Single and paired edits in a helical minibinder against FlgC

The binder covered a long, helical surface of FlgC, a flagellar basal-body rod protein from Gammaproteobacteria. Segments from both ends of the target chain formed this surface, which mixed nonpolar side chains with amides and charged groups. The starting minibinder had 90 residues and lay against it with two helices. All structures and binding outcomes were computational predictions, and none was measured.

Target sequence: MSMIDGINAAASGMIAQAQRLNLISSNIANANTVSSSEKESFKALVPVFKTMNSGDAQGVVVTKIIKSAAPSKAMYAPNNPLADSNGYVYGSNVDNNEMAADLISAQASYATDVKVLKILNELRDSTIKAMNN

Starting binder sequence: DDDDDDDDEEEKKEEMKKLMLKLVENQQENQKLNDDFEKSIIDAIEEGDIEKLAEKAEKEEGEILEEMEEKEKENQELIKKLKKLIEEQQ

A script chose the edits, all of them in the binder. Each candidate was built from and compared with the template, the best design up to that point.

Candidate 1, I79A, gave a large predicted gain and became the template. On helix 2, isoleucine had touched target I104 and Q107, whereas alanine reached only I104. Binder L23 and L82 gained packing on Q107 and I104, respectively, and binder Q31 formed a hydrogen bond to target Y110, although some other contacts disappeared. Removing bulk may have let the helices settle more favorably.

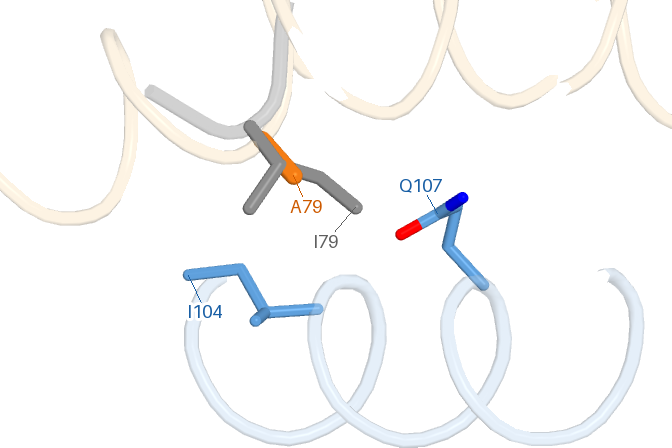
I79A near target I104 and Q107, with the old side chain in gray, the new one in orange and target residues in blue. Only one of the repeated predictions is pictured each time, with dashes for its possible hydrogen bonds; the text follows the consensus of the predictions, so the two can differ.

Candidate 2 combined G62D and E69S on helix 2 and ranked far worse. Position 62 only grazed target N121 with either residue. Binder E69 had packed and formed a salt bridge with target K118, but the short, neutral serine held no steady contact. Losing that charge pair was a plausible cause, though the added aspartate could also have contributed.

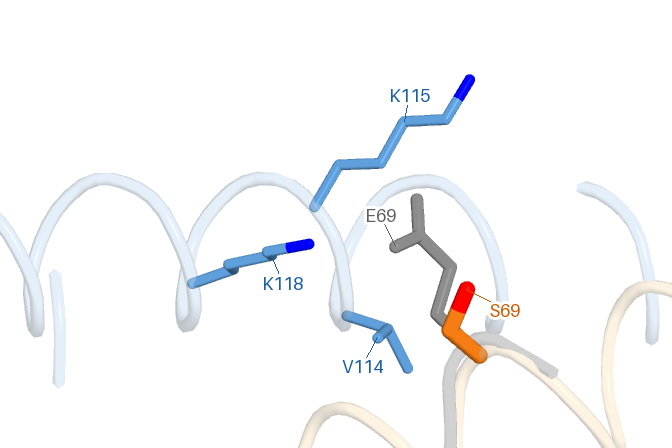
E69S with target V114, K115 and K118.

With N34D in candidate 3, computed binding went down sharply. The asparagine on helix 1 had rested against target M14. The edited binder could not be placed reliably, so its contacts offered no explanation, but a charge beside a nonpolar methionine would be expected to be costly.

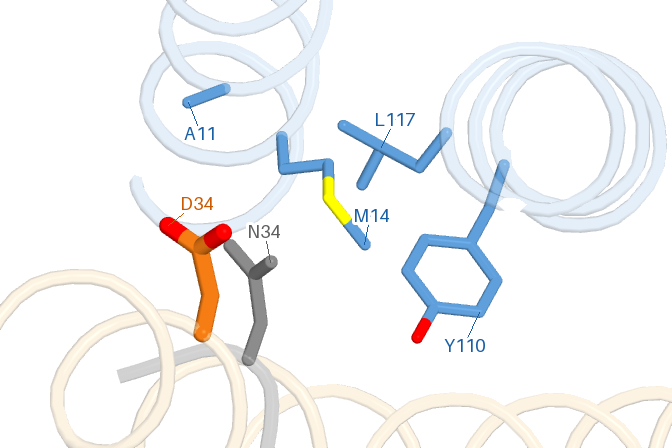
N34D with target A11, M14, Y110 and L117.

Candidate 4, carrying L65V and E69D, ranked level with the template and was not kept. Valine preserved the leucine's packing on target L117 and K118 but no longer reached N121. Aspartate formed salt bridges with target K115 and K118. Retaining a nonpolar residue and an acid may have made this pair tolerable.

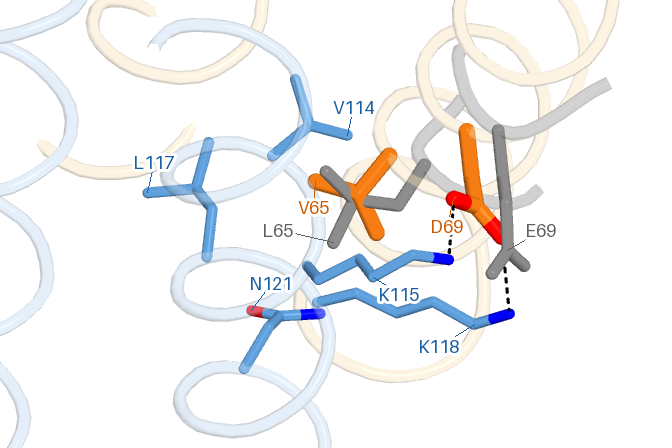
L65V and E69D with target K115, L117, K118 and N121.

The modelled interface improved in candidate 5, with V24I and E38Q, and both edits entered the template. On helix 1, the larger isoleucine kept the valine's contact with target L103 and also reached S25. Glutamine packed on target A11 as glutamate had, but without a charge beside that methyl side chain, and binder I41 gained contact with target I7. Either edit could have supplied the benefit.

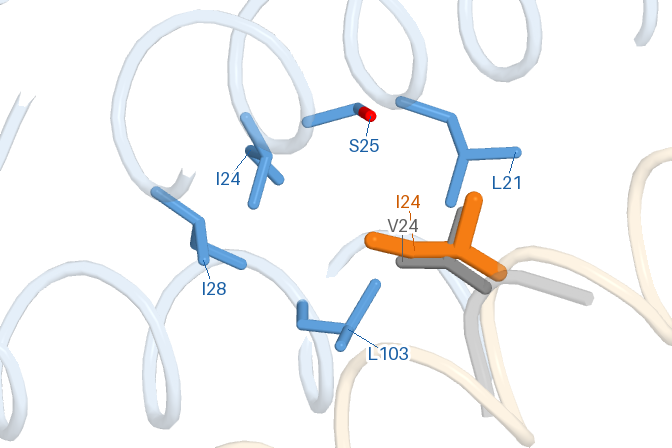
V24I with target L21, I24, S25 and L103.

Candidate 6, M20F, produced a large predicted loss. Phenylalanine touched the same target residues as methionine: I28, M99, A100 and L103. Elsewhere, binder L23 and A79 lost packing, and binder Q89 lost its hydrogen bond to target N97. The rigid ring may have fitted this nonpolar patch only by displacing its surroundings.

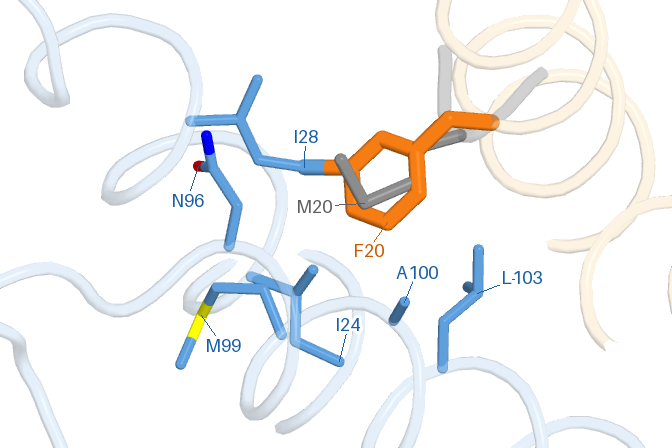
M20F with target I28, M99, A100 and L103.

Candidate 7, M20I, also ranked far lower. Isoleucine kept the contacts with target I28 and L103 but fell short of M99 and A100. Together, the two substitutions suggested that the site depended on methionine's length and flexibility as well as its nonpolar character.

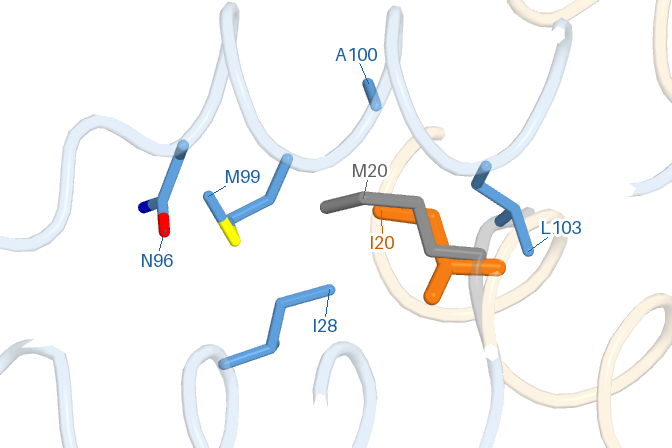
M20I with target I28, M99, A100 and L103.

For candidate 8, K17L with N30H, the modelled interface deteriorated markedly. Leucine scarcely reached target I28, on which the longer lysine had packed. Histidine stayed against target Y110 like the asparagine before it, but neighboring binder Q31 lost a backbone hydrogen bond with that tyrosine. The two effects could not be separated.

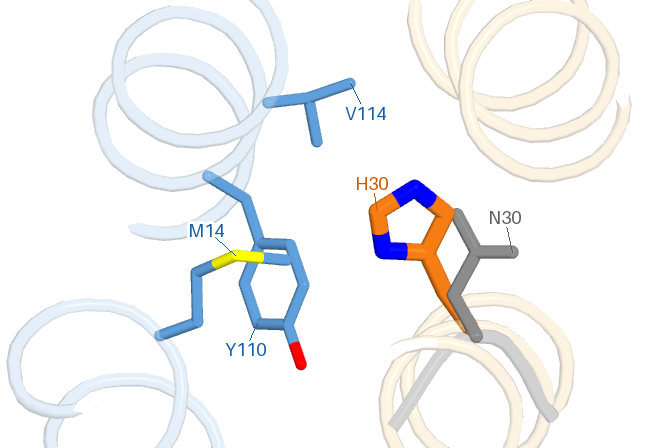
N30H with target M14, Y110 and V114.

Candidate 9, A57L, ranked worse. The alanine on helix 2 had packed on target D125 and made a backbone hydrogen bond to N121, whereas leucine packed on R124 instead. Binder E61 also came close to the like-charged target D125. Leucine's shape may have shifted the helix unfavorably.

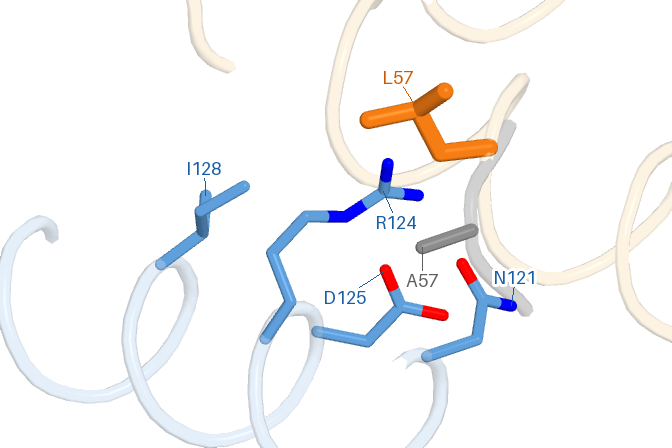
A57L with target N121, R124, D125 and I128.

I50H in candidate 10 left computed binding essentially unchanged and was set aside. Isoleucine had only brushed target I128, M131 and N132, and histidine brushed I128 alone. There was apparently little interaction to lose.

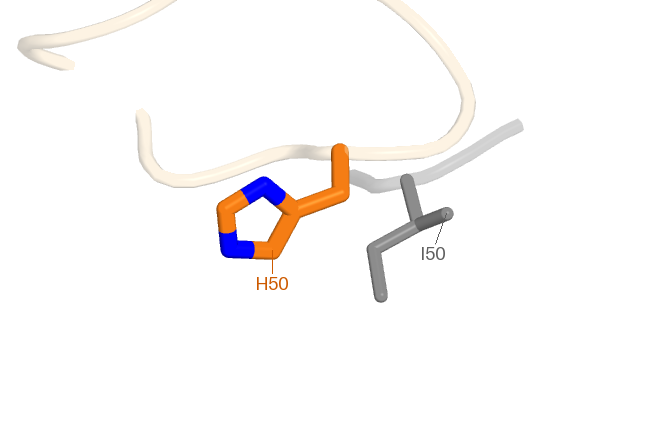
I50H, with the old binder laid onto the new pose and no target residue close enough to draw.

Candidate 11, M16L, ranked about the same, so the template stayed. Leucine packed on target N96 and A100 just as methionine had, suggesting that either nonpolar side chain could serve here.

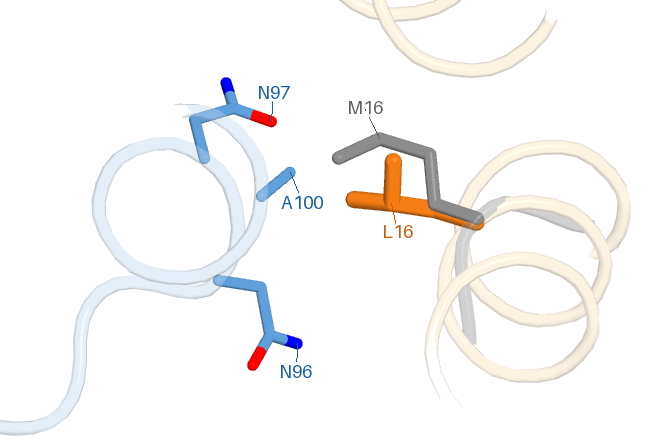
M16L with target N96, N97 and A100.

Candidate 12 paired N30Q with F37H and showed a large predicted loss. Glutamine maintained the contact with target Y110. The smaller, more polar histidine gave up the phenylalanine's packing on target L117 and only grazed N121, while binder L65 also left L117. Uncovering this leucine seemed the likelier cause, although neither edit was tested alone.

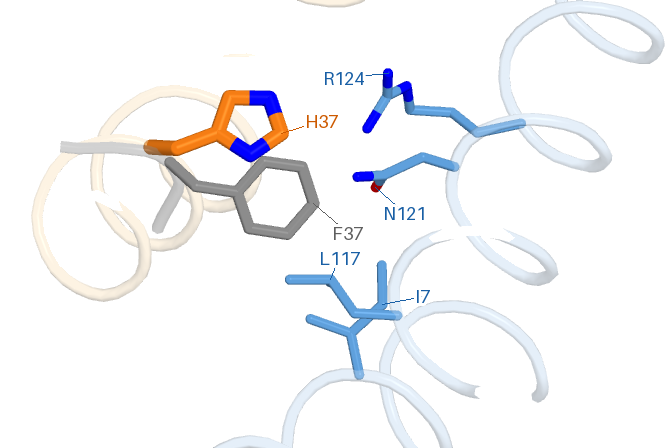
F37H with target I7, L117, N121 and R124.

Candidate 13, I41D, made no clear difference to the ranking and was not adopted. Packing on target I7 gave way to a salt bridge with target R124, and binder Q38 and A57 lost contacts. The new charge pair may have offset those losses.

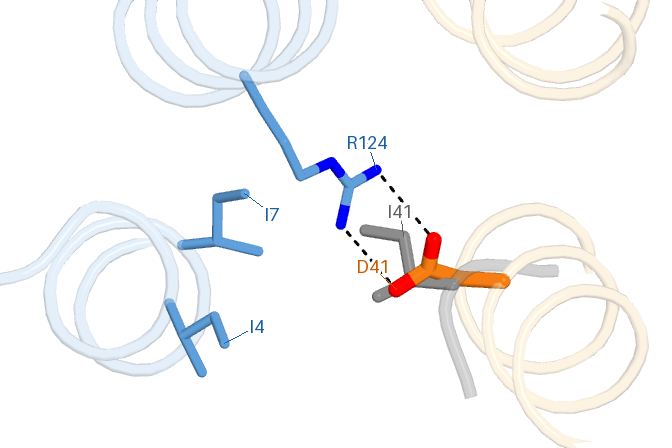
I41D with target I4, I7 and R124.

With I50L and A57I in candidate 14, computed binding went up, and the pair was carried forward. Binder L50 packed on target M131 and N132, which isoleucine had merely skimmed. Binder I57 kept the backbone hydrogen bond to target N121 and the packing on D125, and added R124 and I128. Binder L53 also gained packing on I128. Isoleucine's branching near the backbone may have suited position 57 better than leucine's shape did, but the accompanying I50L prevented a firm attribution.

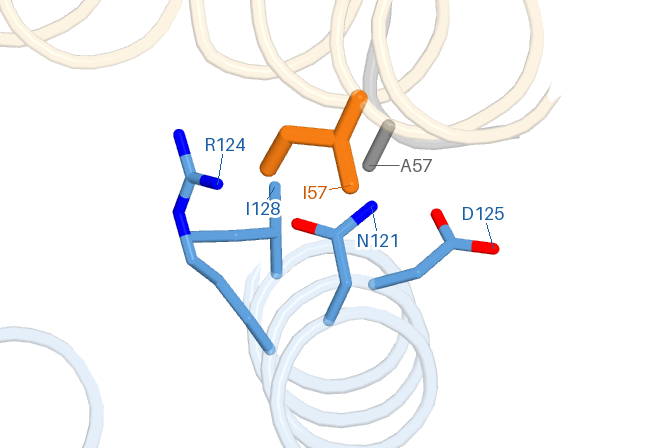
A57I with target N121, R124, D125 and I128.

Candidate 15, with E58D and L65R, ranked far below the template. The shorter aspartate lost the glutamate's salt bridge to target K129. Arginine abandoned the leucine's packing on target L117, K118 and N121, only glancing off the last, and binder E66 lost its salt bridge to K118. A positive charge beside that lysine may have compounded the loss of packing.

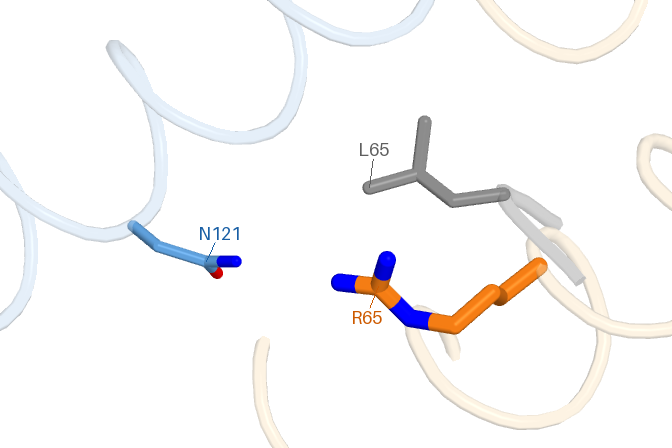
L65R near target N121, with the old binder laid onto the new pose.

Candidate 16, L53H, brought a predicted loss. Both side chains packed on target I128, so the contacts did not explain the result. A polar ring was plausibly a poorer partner than leucine for that aliphatic surface.

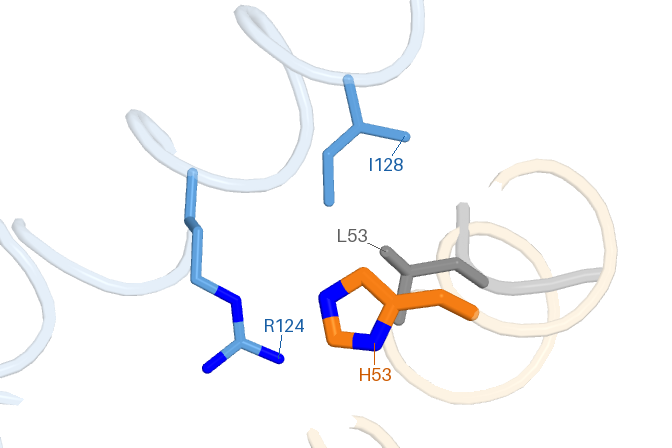
L53H with target R124 and I128.

Candidate 17, Q27I, ranked higher and replaced the template. On helix 1, isoleucine retained the glutamine's packing on target L21 and Y110 and added Q107. Binder I24 gained contact with L21, and binder Q31 with Y110. Exchanging an amide for a hydrocarbon between a leucine and an aromatic ring probably made for a better chemical match.

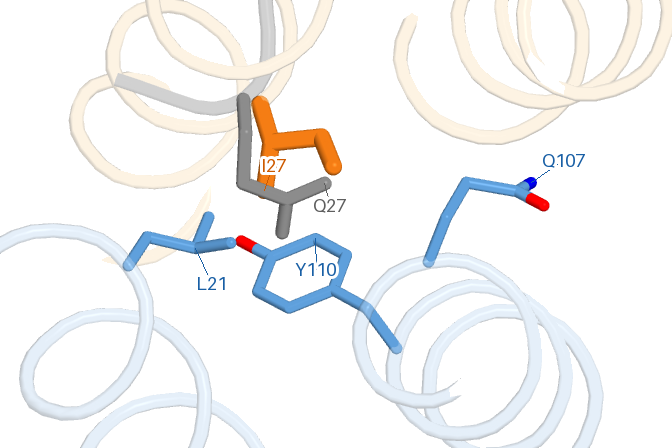
Q27I with target L21, Q107 and Y110.

In candidate 18, Q31I with N34D, the modelled interface deteriorated sharply. Isoleucine still packed on target A18 and Y110, but the glutamine's hydrogen bonds to Y110 were gone. Aspartate made only marginal contact with target M14, and binder F37 lost L117 and N121. Because N34D alone had caused a large predicted loss on an earlier template, the cost of Q31I remained uncertain.

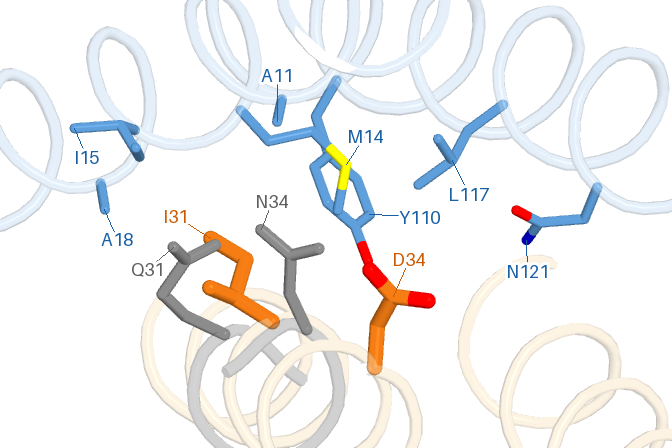
Q31I and N34D with target M14, A18, Y110 and L117.

Candidate 19 combined L65D and L82M and ranked lower. Methionine kept the leucine's contacts with target A100 and I104 and extended to L103. Aspartate at 65 lost the packing on target L117 and N121, as did binder F37. As with arginine, a charge at 65 appeared to suit this patch poorly, though L82M was not isolated.

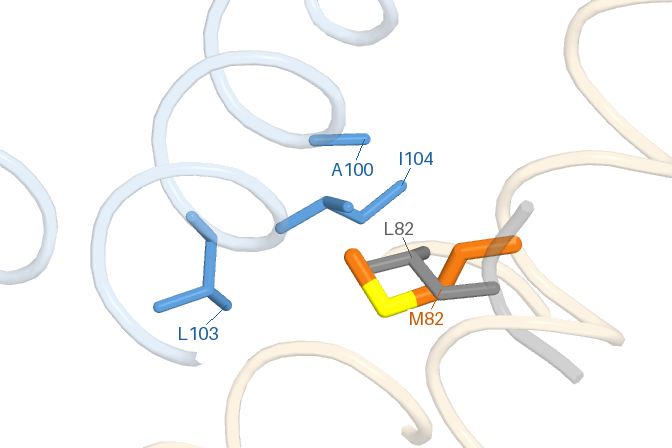
L82M with target A100, L103 and I104.

The best design overall was candidate 17, carrying V24I, Q27I, E38Q, I50L, A57I and I79A. It ranked far better than the starting binder and had a confidently predicted interface.

Final binder sequence: DDDDDDDDEEEKKEEMKKLMLKLIENIQENQKLNDDFQKSIIDAIEEGDLEKLAEKIEKEEGEILEEMEEKEKENQELAKKLKKLIEEQQ

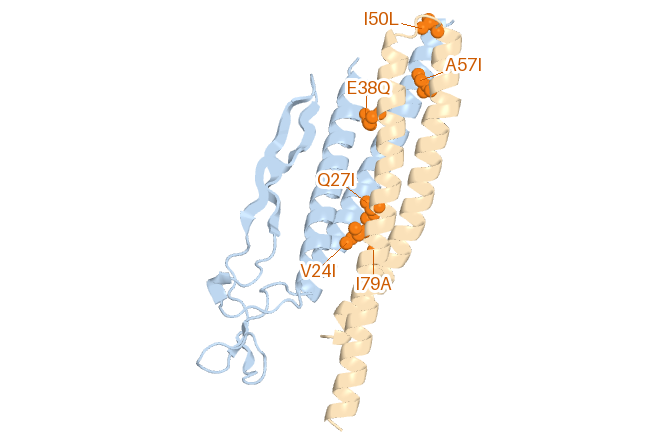
The final complex, with the target in pale blue, the binder in pale orange and side chains that differ from the start as orange spheres.

For this target, the predictions favored closely fitted nonpolar side chains along both binder helices. On helix 1, these were a flexible methionine at 20 against target I28, M99, A100 and L103, and isoleucine at 27 against L21 and Y110. On helix 2, they were a small alanine at 79 and leucine at 53 against target I128. Paired edits gave less direct support for binder I24, L50 and I57, and for F37 and a nonpolar residue at 65 over target L117. Among the binder's polar residues, the predictions favored a neutral N34 beside target M14 and were consistent with keeping Q31 bonded to target Y110 and acids at 58 and 69 facing target K129 and K118. They argued against phenylalanine or isoleucine at 20, aspartate at 34, histidine at 53, leucine at 57 and, more tentatively, histidine at 37 or a charge at 65.